# Shaping a nanobody against a Plectus sambesii protein

The target is the abnormal cell migration protein 18-like fibronectin type I domain-containing protein of Plectus sambesii, possibly just one domain of it.

Target sequence: MHVYALVLLILTLPFAQTCKADGKTYKDGEEWEPNAQFVMNCTIDGKTGWHTNIVACLTETKKRVKVNETITEGESEYTCASGPTGGAYLKIKTKVAVDTTQG

Starting nanobody: EVQLVESGGGLVQPGGSLRLSCAASGRTSSIIVQAWFRQAPGQEREFVAGIIIQFSLPLYADSVRGRFTNSRDNSKNTLYLQMNSLRAEDTAVYYCAAAEEVIIGLHSVPVEYDYWGQGTLVTVSS

A model of the two together, with the target as the first chain:
Amino acid sequence: MHVYALVLLILTLPFAQTCKADGKTYKDGEEWEPNAQFVMNCTIDGKTGWHTNIVACLTETKKRVKVNETITEGESEYTCASGPTGGAYLKIKTKVAVDTTQG
Amino acid sequence: EVQLVESGGGLVQPGGSLRLSCAASGRTSSIIVQAWFRQAPGQEREFVAGIIIQFSLPLYADSVRGRFTNSRDNSKNTLYLQMNSLRAEDTAVYYCAAAEEVIIGLHSVPVEYDYWGQGTLVTVSS
Repeated sequence: MHVYALVLLILTLPFAQTCKADGKTYKDGEEWEPNAQFVMNCTIDGKTGWHTNIVACLTETKKRVKVNETITEGESEYTCASGPTGGAYLKIKTKVAVDTTQG
Repeated sequence: EVQLVESGGGLVQPGGSLRLSCAASGRTSSIIVQAWFRQAPGQEREFVAGIIIQFSLPLYADSVRGRFTNSRDNSKNTLYLQMNSLRAEDTAVYYCAAAEEVIIGLHSVPVEYDYWGQGTLVTVSS
């Protein structure tokens, strides 16, 4: 009775969902770097299942730029922008020189 | 303003090698991408190879992958193109280009180029 009931209880436990990306699996809330430019995370939604999202871009020195933020590092501005299809992009341009003379 | 000056073009036999140089001058701290394009007679200009300077990230057209290698000396603001196993179809004027902005996606790197050199001719002929 007790041994059979314990086996049945184990067999009825729900499966934990994981995210799949690039041949790997990730747990809910886990973050990783698919390349040198982005940070992704895994989110699990009981209604829609698993989702992978870009949550930050990375500078050359691995400093995080949150989505929709801009930072300056060295001579460059790094903008982590959300795209129209729900992805994110890393925009890099040279920061504008500050003109301190006023006329 | 950025000026780009290509050099190293010439006549070479099929299977041969050539090394191109593109020296950047002027406001060189403003460039984020430096790249090579080529244009054969009667053809549209096409991308060959490039580099995203901040990440030292090389990009190659499929037609040259494995045969051409680009590299950059950041202290000299000079992009190099080592062209090996040259073919008659590689005959073209090679142009250097630079951009002050790049947009890096997870799977694509679209670039609009702001500056162009005047080109250097590469002829591959027996």

The site consists mostly of strands. The nanobody's CDR3 runs alongside one, with V102 and I104 forming backbone hydrogen bonds to target I92 and L90. CDR2's F55 rests against target Q37, T59, E60, Y78, L90 and I92, and CDR1's I32 against target I92 and K93.

All structures and shifts in binding described here are computed, not measured. Numbering is sequential along each chain. Each variant alters the template, the best nanobody so far, and is compared with it.

## 1. What does E100L do in CDR3?

Prediction: The variant comes out ahead and becomes the template. Both side chains only graze target I92, K93 and T94, so the contacts do not explain the gain.

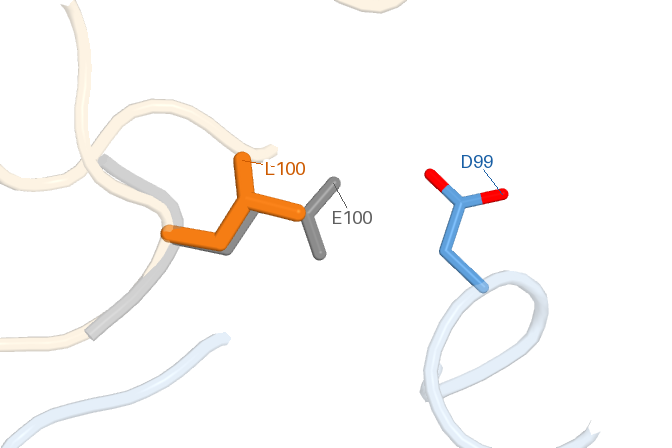
E100L near target D99, with the old side chain gray, the new orange and the target blue. The close-ups each come from a single predicted structure, whose polar contacts are dashed; the discussion ignores those that don't recur across predictions.

## 2. How does E101S fare next door?

Prediction: It is tolerated, and the template stays. Serine loses the salt bridge to target K91 but still meets K93, suggesting that the charge pair contributes little.

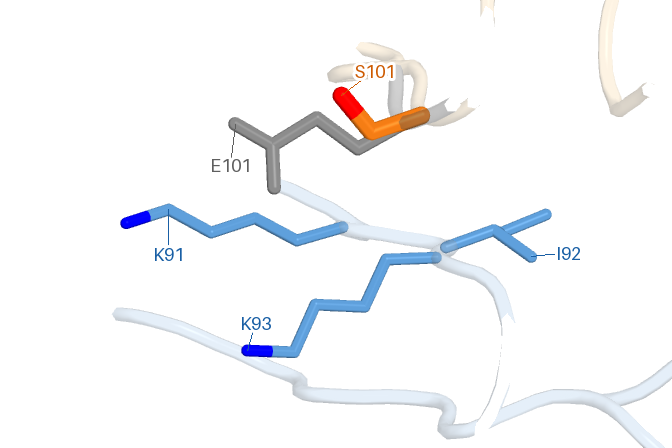
E101S with target K91, I92 and K93.

## 3. What follows from I32F in CDR1 with F55L in CDR2?

Prediction: The modelled interface deteriorates sharply, and both are dropped. No reliable pose emerges. Phenylalanine may crowd target I92 and K93, or leucine may underfill the broad patch that F55 covered, but their effects cannot be separated.

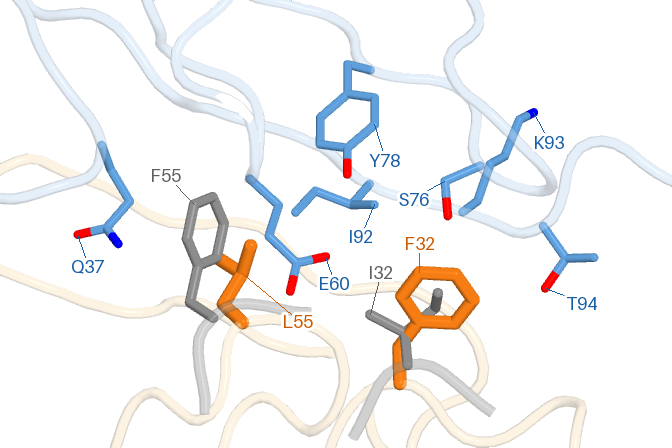
I32F and F55L with target Q37, E60, Y78, I92 and K93.

## 4. What about Q54N in CDR2 with P110R in CDR3?

Prediction: The pair is expected to enhance affinity and enters the template. Q54 hydrogen-bonded to target S76 alone, whereas the shorter asparagine also engages E60 and Y78. Binder F55 gains contact with target Y78 too. Neither residue at 110 touches the target steadily, though that does not establish which change is responsible.

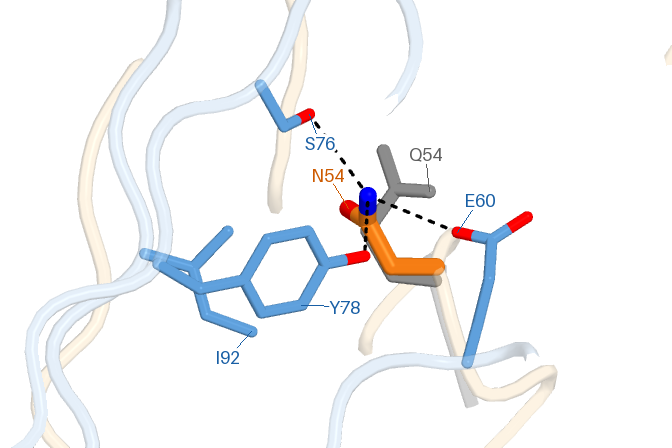
Q54N with target E60, S76 and Y78.

## 5. How do I52V and N54Q affect CDR2?

Prediction: The modelled interaction holds level, and the template stays. Position 52 makes no lasting contact either way. Glutamine gives up the bonds to target E60 and Y78, keeps S76 and leans on I92, so the fuller network appears dispensable.

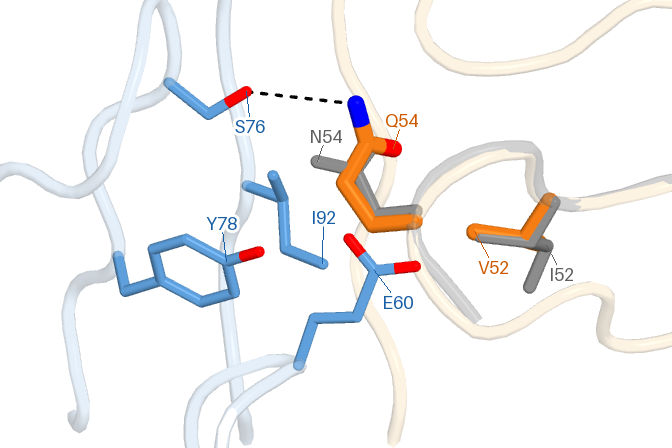
I52V and N54Q with target E60, S76, Y78 and I92.

## 6. What does I103Q do in CDR3?

Prediction: It is tolerated but not adopted. Isoleucine lies against target Y89 and K91, while glutamine retains only Y89. This position apparently need not be hydrophobic.

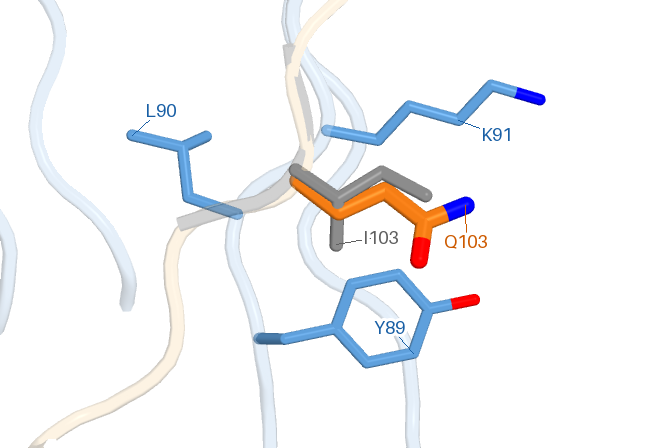
I103Q with target Y89, L90 and K91.

## 7. How does R27Y fare in CDR1?

Prediction: It comes out even, leaving the template in place. Arginine merely brushes target V96 and tyrosine finds no steady partner, so little seems at stake.

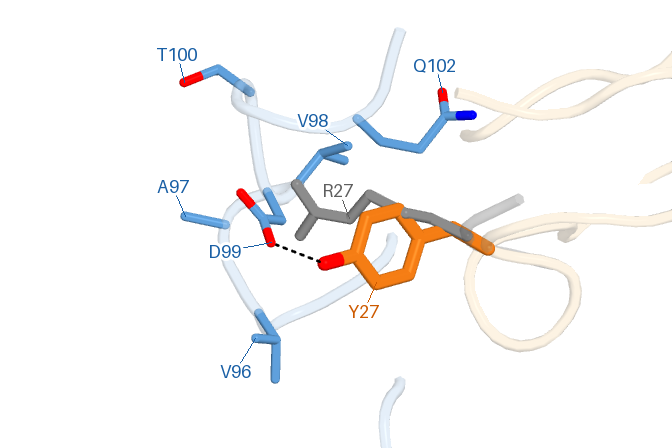
R27Y near target V96, A97 and V98.

## 8. What happens with I104W and G105W in CDR3?

Prediction: The modelled interaction gets much weaker, and both are discarded. W104 keeps the target Q37 contact and L90 backbone bond, adding packing against F38 and L90. G105 only skimmed target F38, A88 and Y89, whereas W105 presses on G83 and Y89. Binder L106 gains a backbone bond to target N35.

However, binder F55 loses target Y78 and L90, and binder S29 loses its bond to target E75. The bulky rings may win local contacts by displacing the other loops.

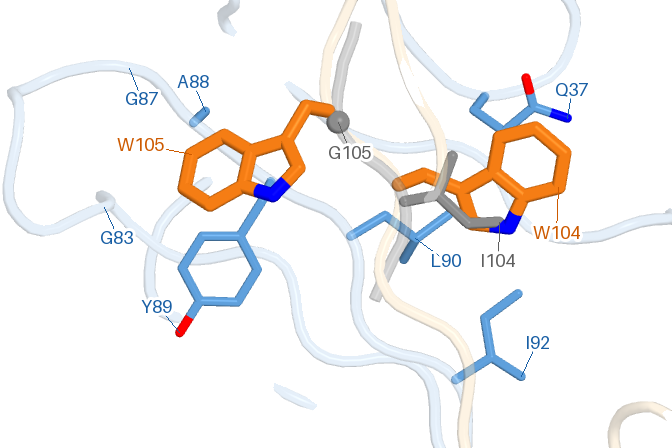
I104W and G105W with target Q37, G83, Y89 and L90.

## 9. What do L100E and R110P do in CDR3?

Prediction: The variant falls behind, so L100 and R110 remain. In the current template, L100 forms a backbone hydrogen bond with target T94. Glutamate only grazes that region, and binder F55 loses target A36. Position 110 still lacks steady contact. An uncharged residue at 100 may seat the backbone better, consistent with variant 1, but 110 could contribute.

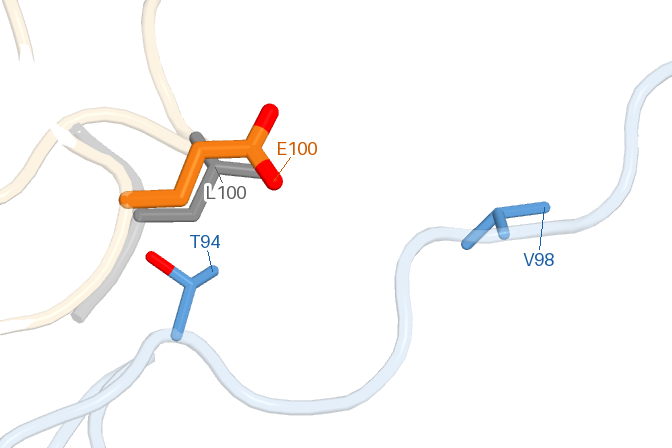
L100E with target T94 and V98.

## 10. How do L100I and I104T fare in CDR3?

Prediction: They are expected to reduce affinity greatly, and neither is kept. The backbone bonds to target T94 and L90 survive. Threonine adds a hydrogen bond to the L90 backbone but loses packing against target Q37. A smaller, polar residue at 104 is a plausible cause, though L100I cannot be excluded.

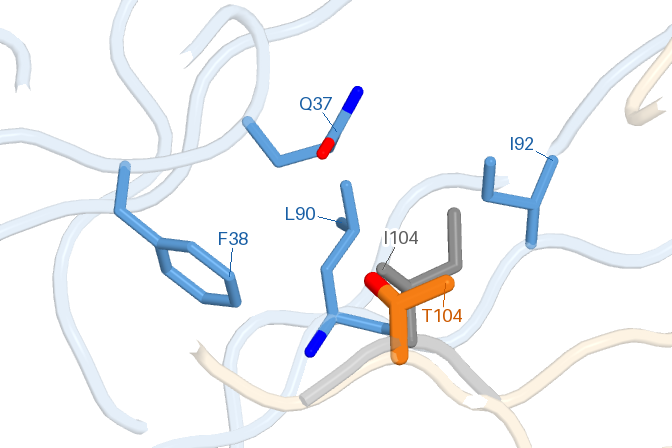
I104T with target Q37, F38, L90 and I92.

## 11. What about N54Q in CDR2 with V111T in CDR3?

Prediction: The pair is tolerated, without replacing the template. Glutamine keeps only the bond to target S76, and binder F55 loses target E60 and Y78. Neither residue at 111 makes steady contact. This polar edge again seems forgiving.

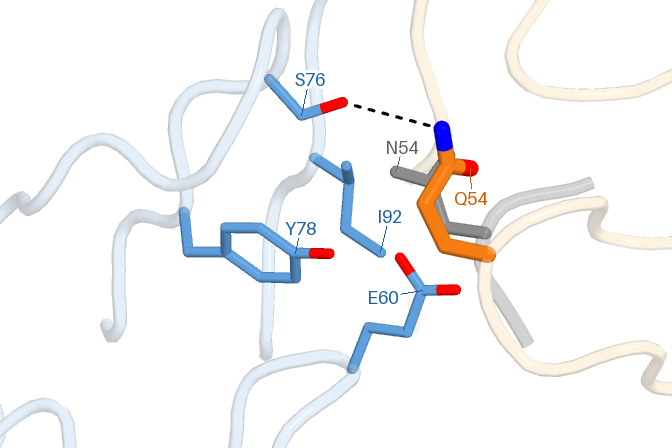
N54Q with target E60, S76 and Y78.

## 12. What follows from S29G in CDR1 with I104L in CDR3?

Prediction: Expected affinity is about the same, and the template stands. Glycine forfeits serine's hydrogen bond to target E75. Leucine preserves both the target Q37 contact and the L90 backbone bond, suggesting that a similarly sized hydrophobic residue suffices.

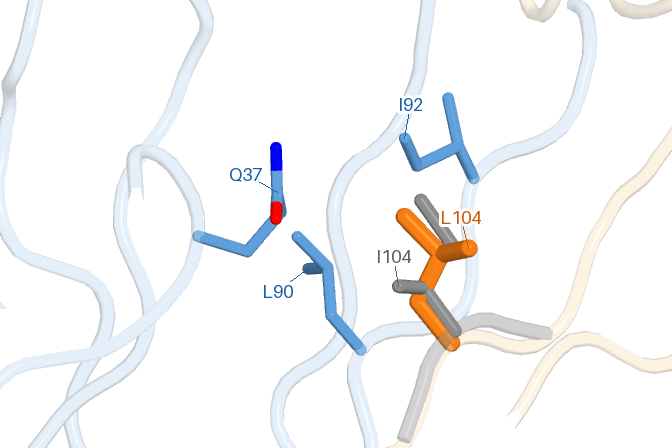
I104L with target Q37, L90 and I92.

## 13. What does R27K do in CDR1?

Prediction: The change is neutral and is set aside. Lysine keeps the positive charge but loses arginine's faint touch on target V96, at no evident cost.

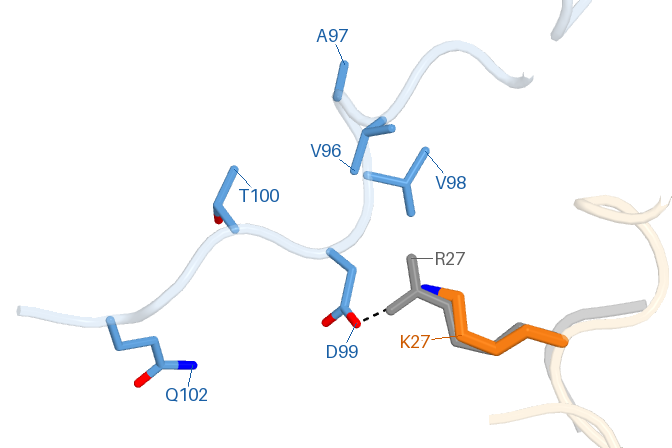
R27K near target V96, A97 and V98.

## 14. How does L100F fare in CDR3?

Prediction: The modelled interface neither improves nor deteriorates, so leucine stays. Phenylalanine makes the same backbone bond to target T94, and its ring appears to offer nothing extra.

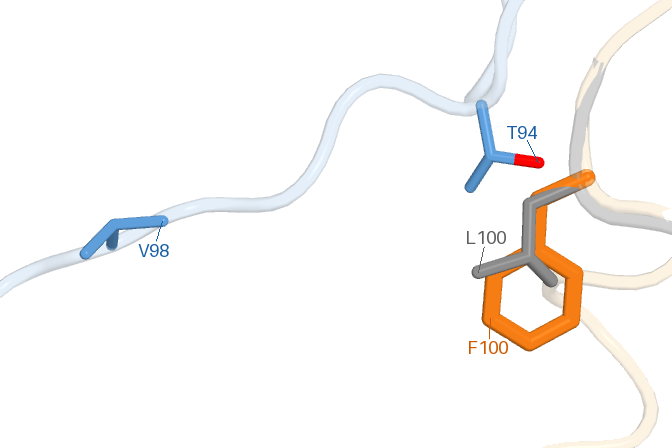
L100F with target T94 and V98.

## 15. What happens with R27W in CDR1?

Prediction: It finishes level and is not carried forward. Tryptophan settles against target V98 where arginine brushed V96, but this peripheral contact brings no clear benefit.

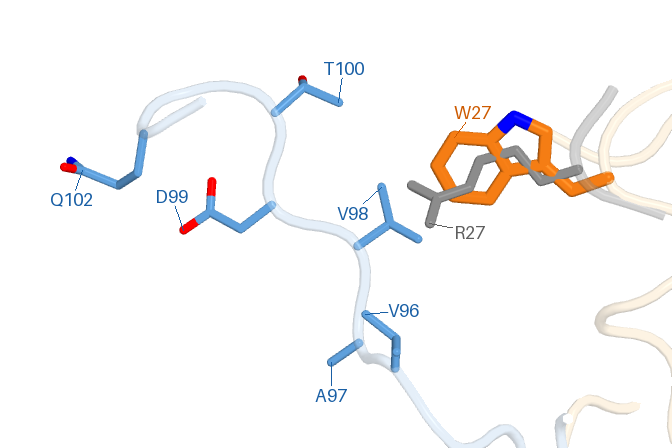
R27W near target V96, V98 and D99.

## 16. What about R27Y in CDR1 with E101D in CDR3?

Prediction: The modelled interaction is about as strong, and the template remains. Tyrosine grazes target E75 instead of V96. The shorter aspartate still meets target K93 but loses the K91 salt bridge, echoing E101S.

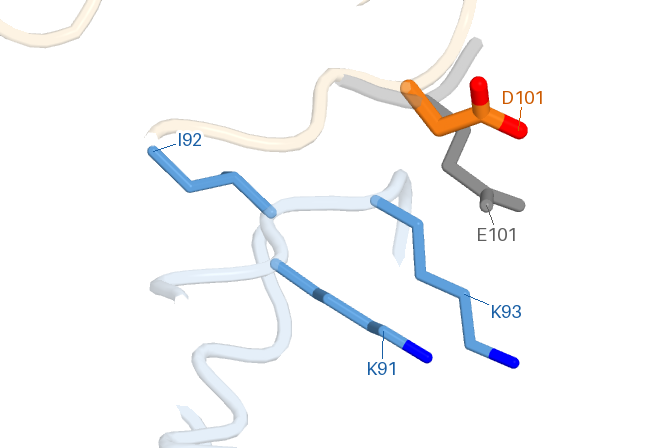
E101D with target K91, I92 and K93.

## 17. What does V102T do in CDR3?

Prediction: It is tolerated, though valine is retained. Threonine, similar in shape, keeps the backbone bond and packing with target I92. Binder E101 loses its salt bridge to target K91, again without apparent penalty.

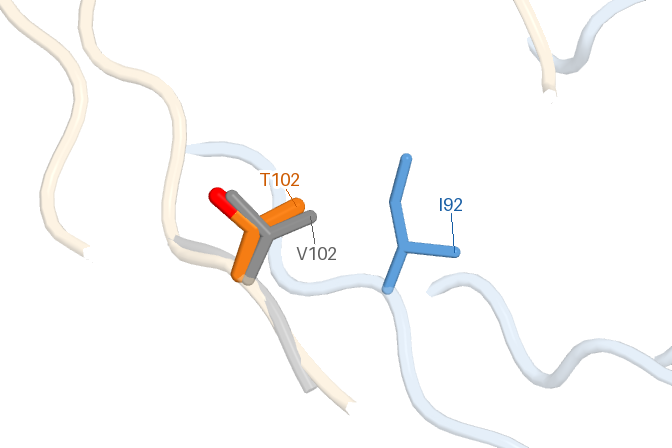
V102T with target I92.

## Which design leads overall?

Variant 4, carrying E100L, Q54N and P110R, comes out far ahead of the start in the prediction, with a confidently modelled interface.

Final nanobody: EVQLVESGGGLVQPGGSLRLSCAASGRTSSIIVQAWFRQAPGQEREFVAGIIINFSLPLYADSVRGRFTNSRDNSKNTLYLQMNSLRAEDTAVYYCAAALEVIIGLHSVRVEYDYWGQGTLVTVSS

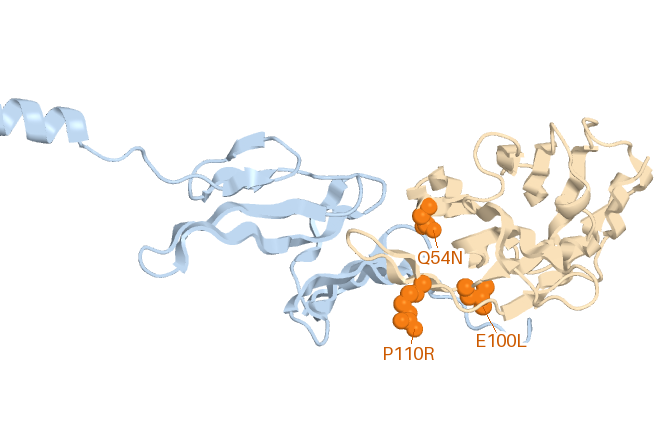
The final complex, with the target pale blue, the binder pale orange and the E100L, Q54N and P110R side chains as orange spheres.

## What does this target want from a binder?

The predictions favor a CDR3 that pairs with the target strand, using the backbones of binder 100, 102 and 104 to bond with target T94, I92 and L90. Leucine or phenylalanine suits 100, valine or threonine suits 102, and isoleucine or leucine suits 104.

Alongside it, they favor keeping binder F55 spread over the patch around target Q37, L90 and I92, and binder I32 against target I92 and K93. Either asparagine or glutamine at binder 54 can bond to target S76. Binder R110 belongs to the best design, but its role is unexplained. Binder positions 27, 101 and 103 accept the substitutions tried, and the salt bridge appears optional.

The predictions disfavor glutamate at binder 100 and, strongly, three pairs whose members were never tried alone: I32F with F55L, I104W with G105W, and L100I with I104T. Added contacts do not by themselves improve the modelled interface, and preserving the central packing seems to matter more.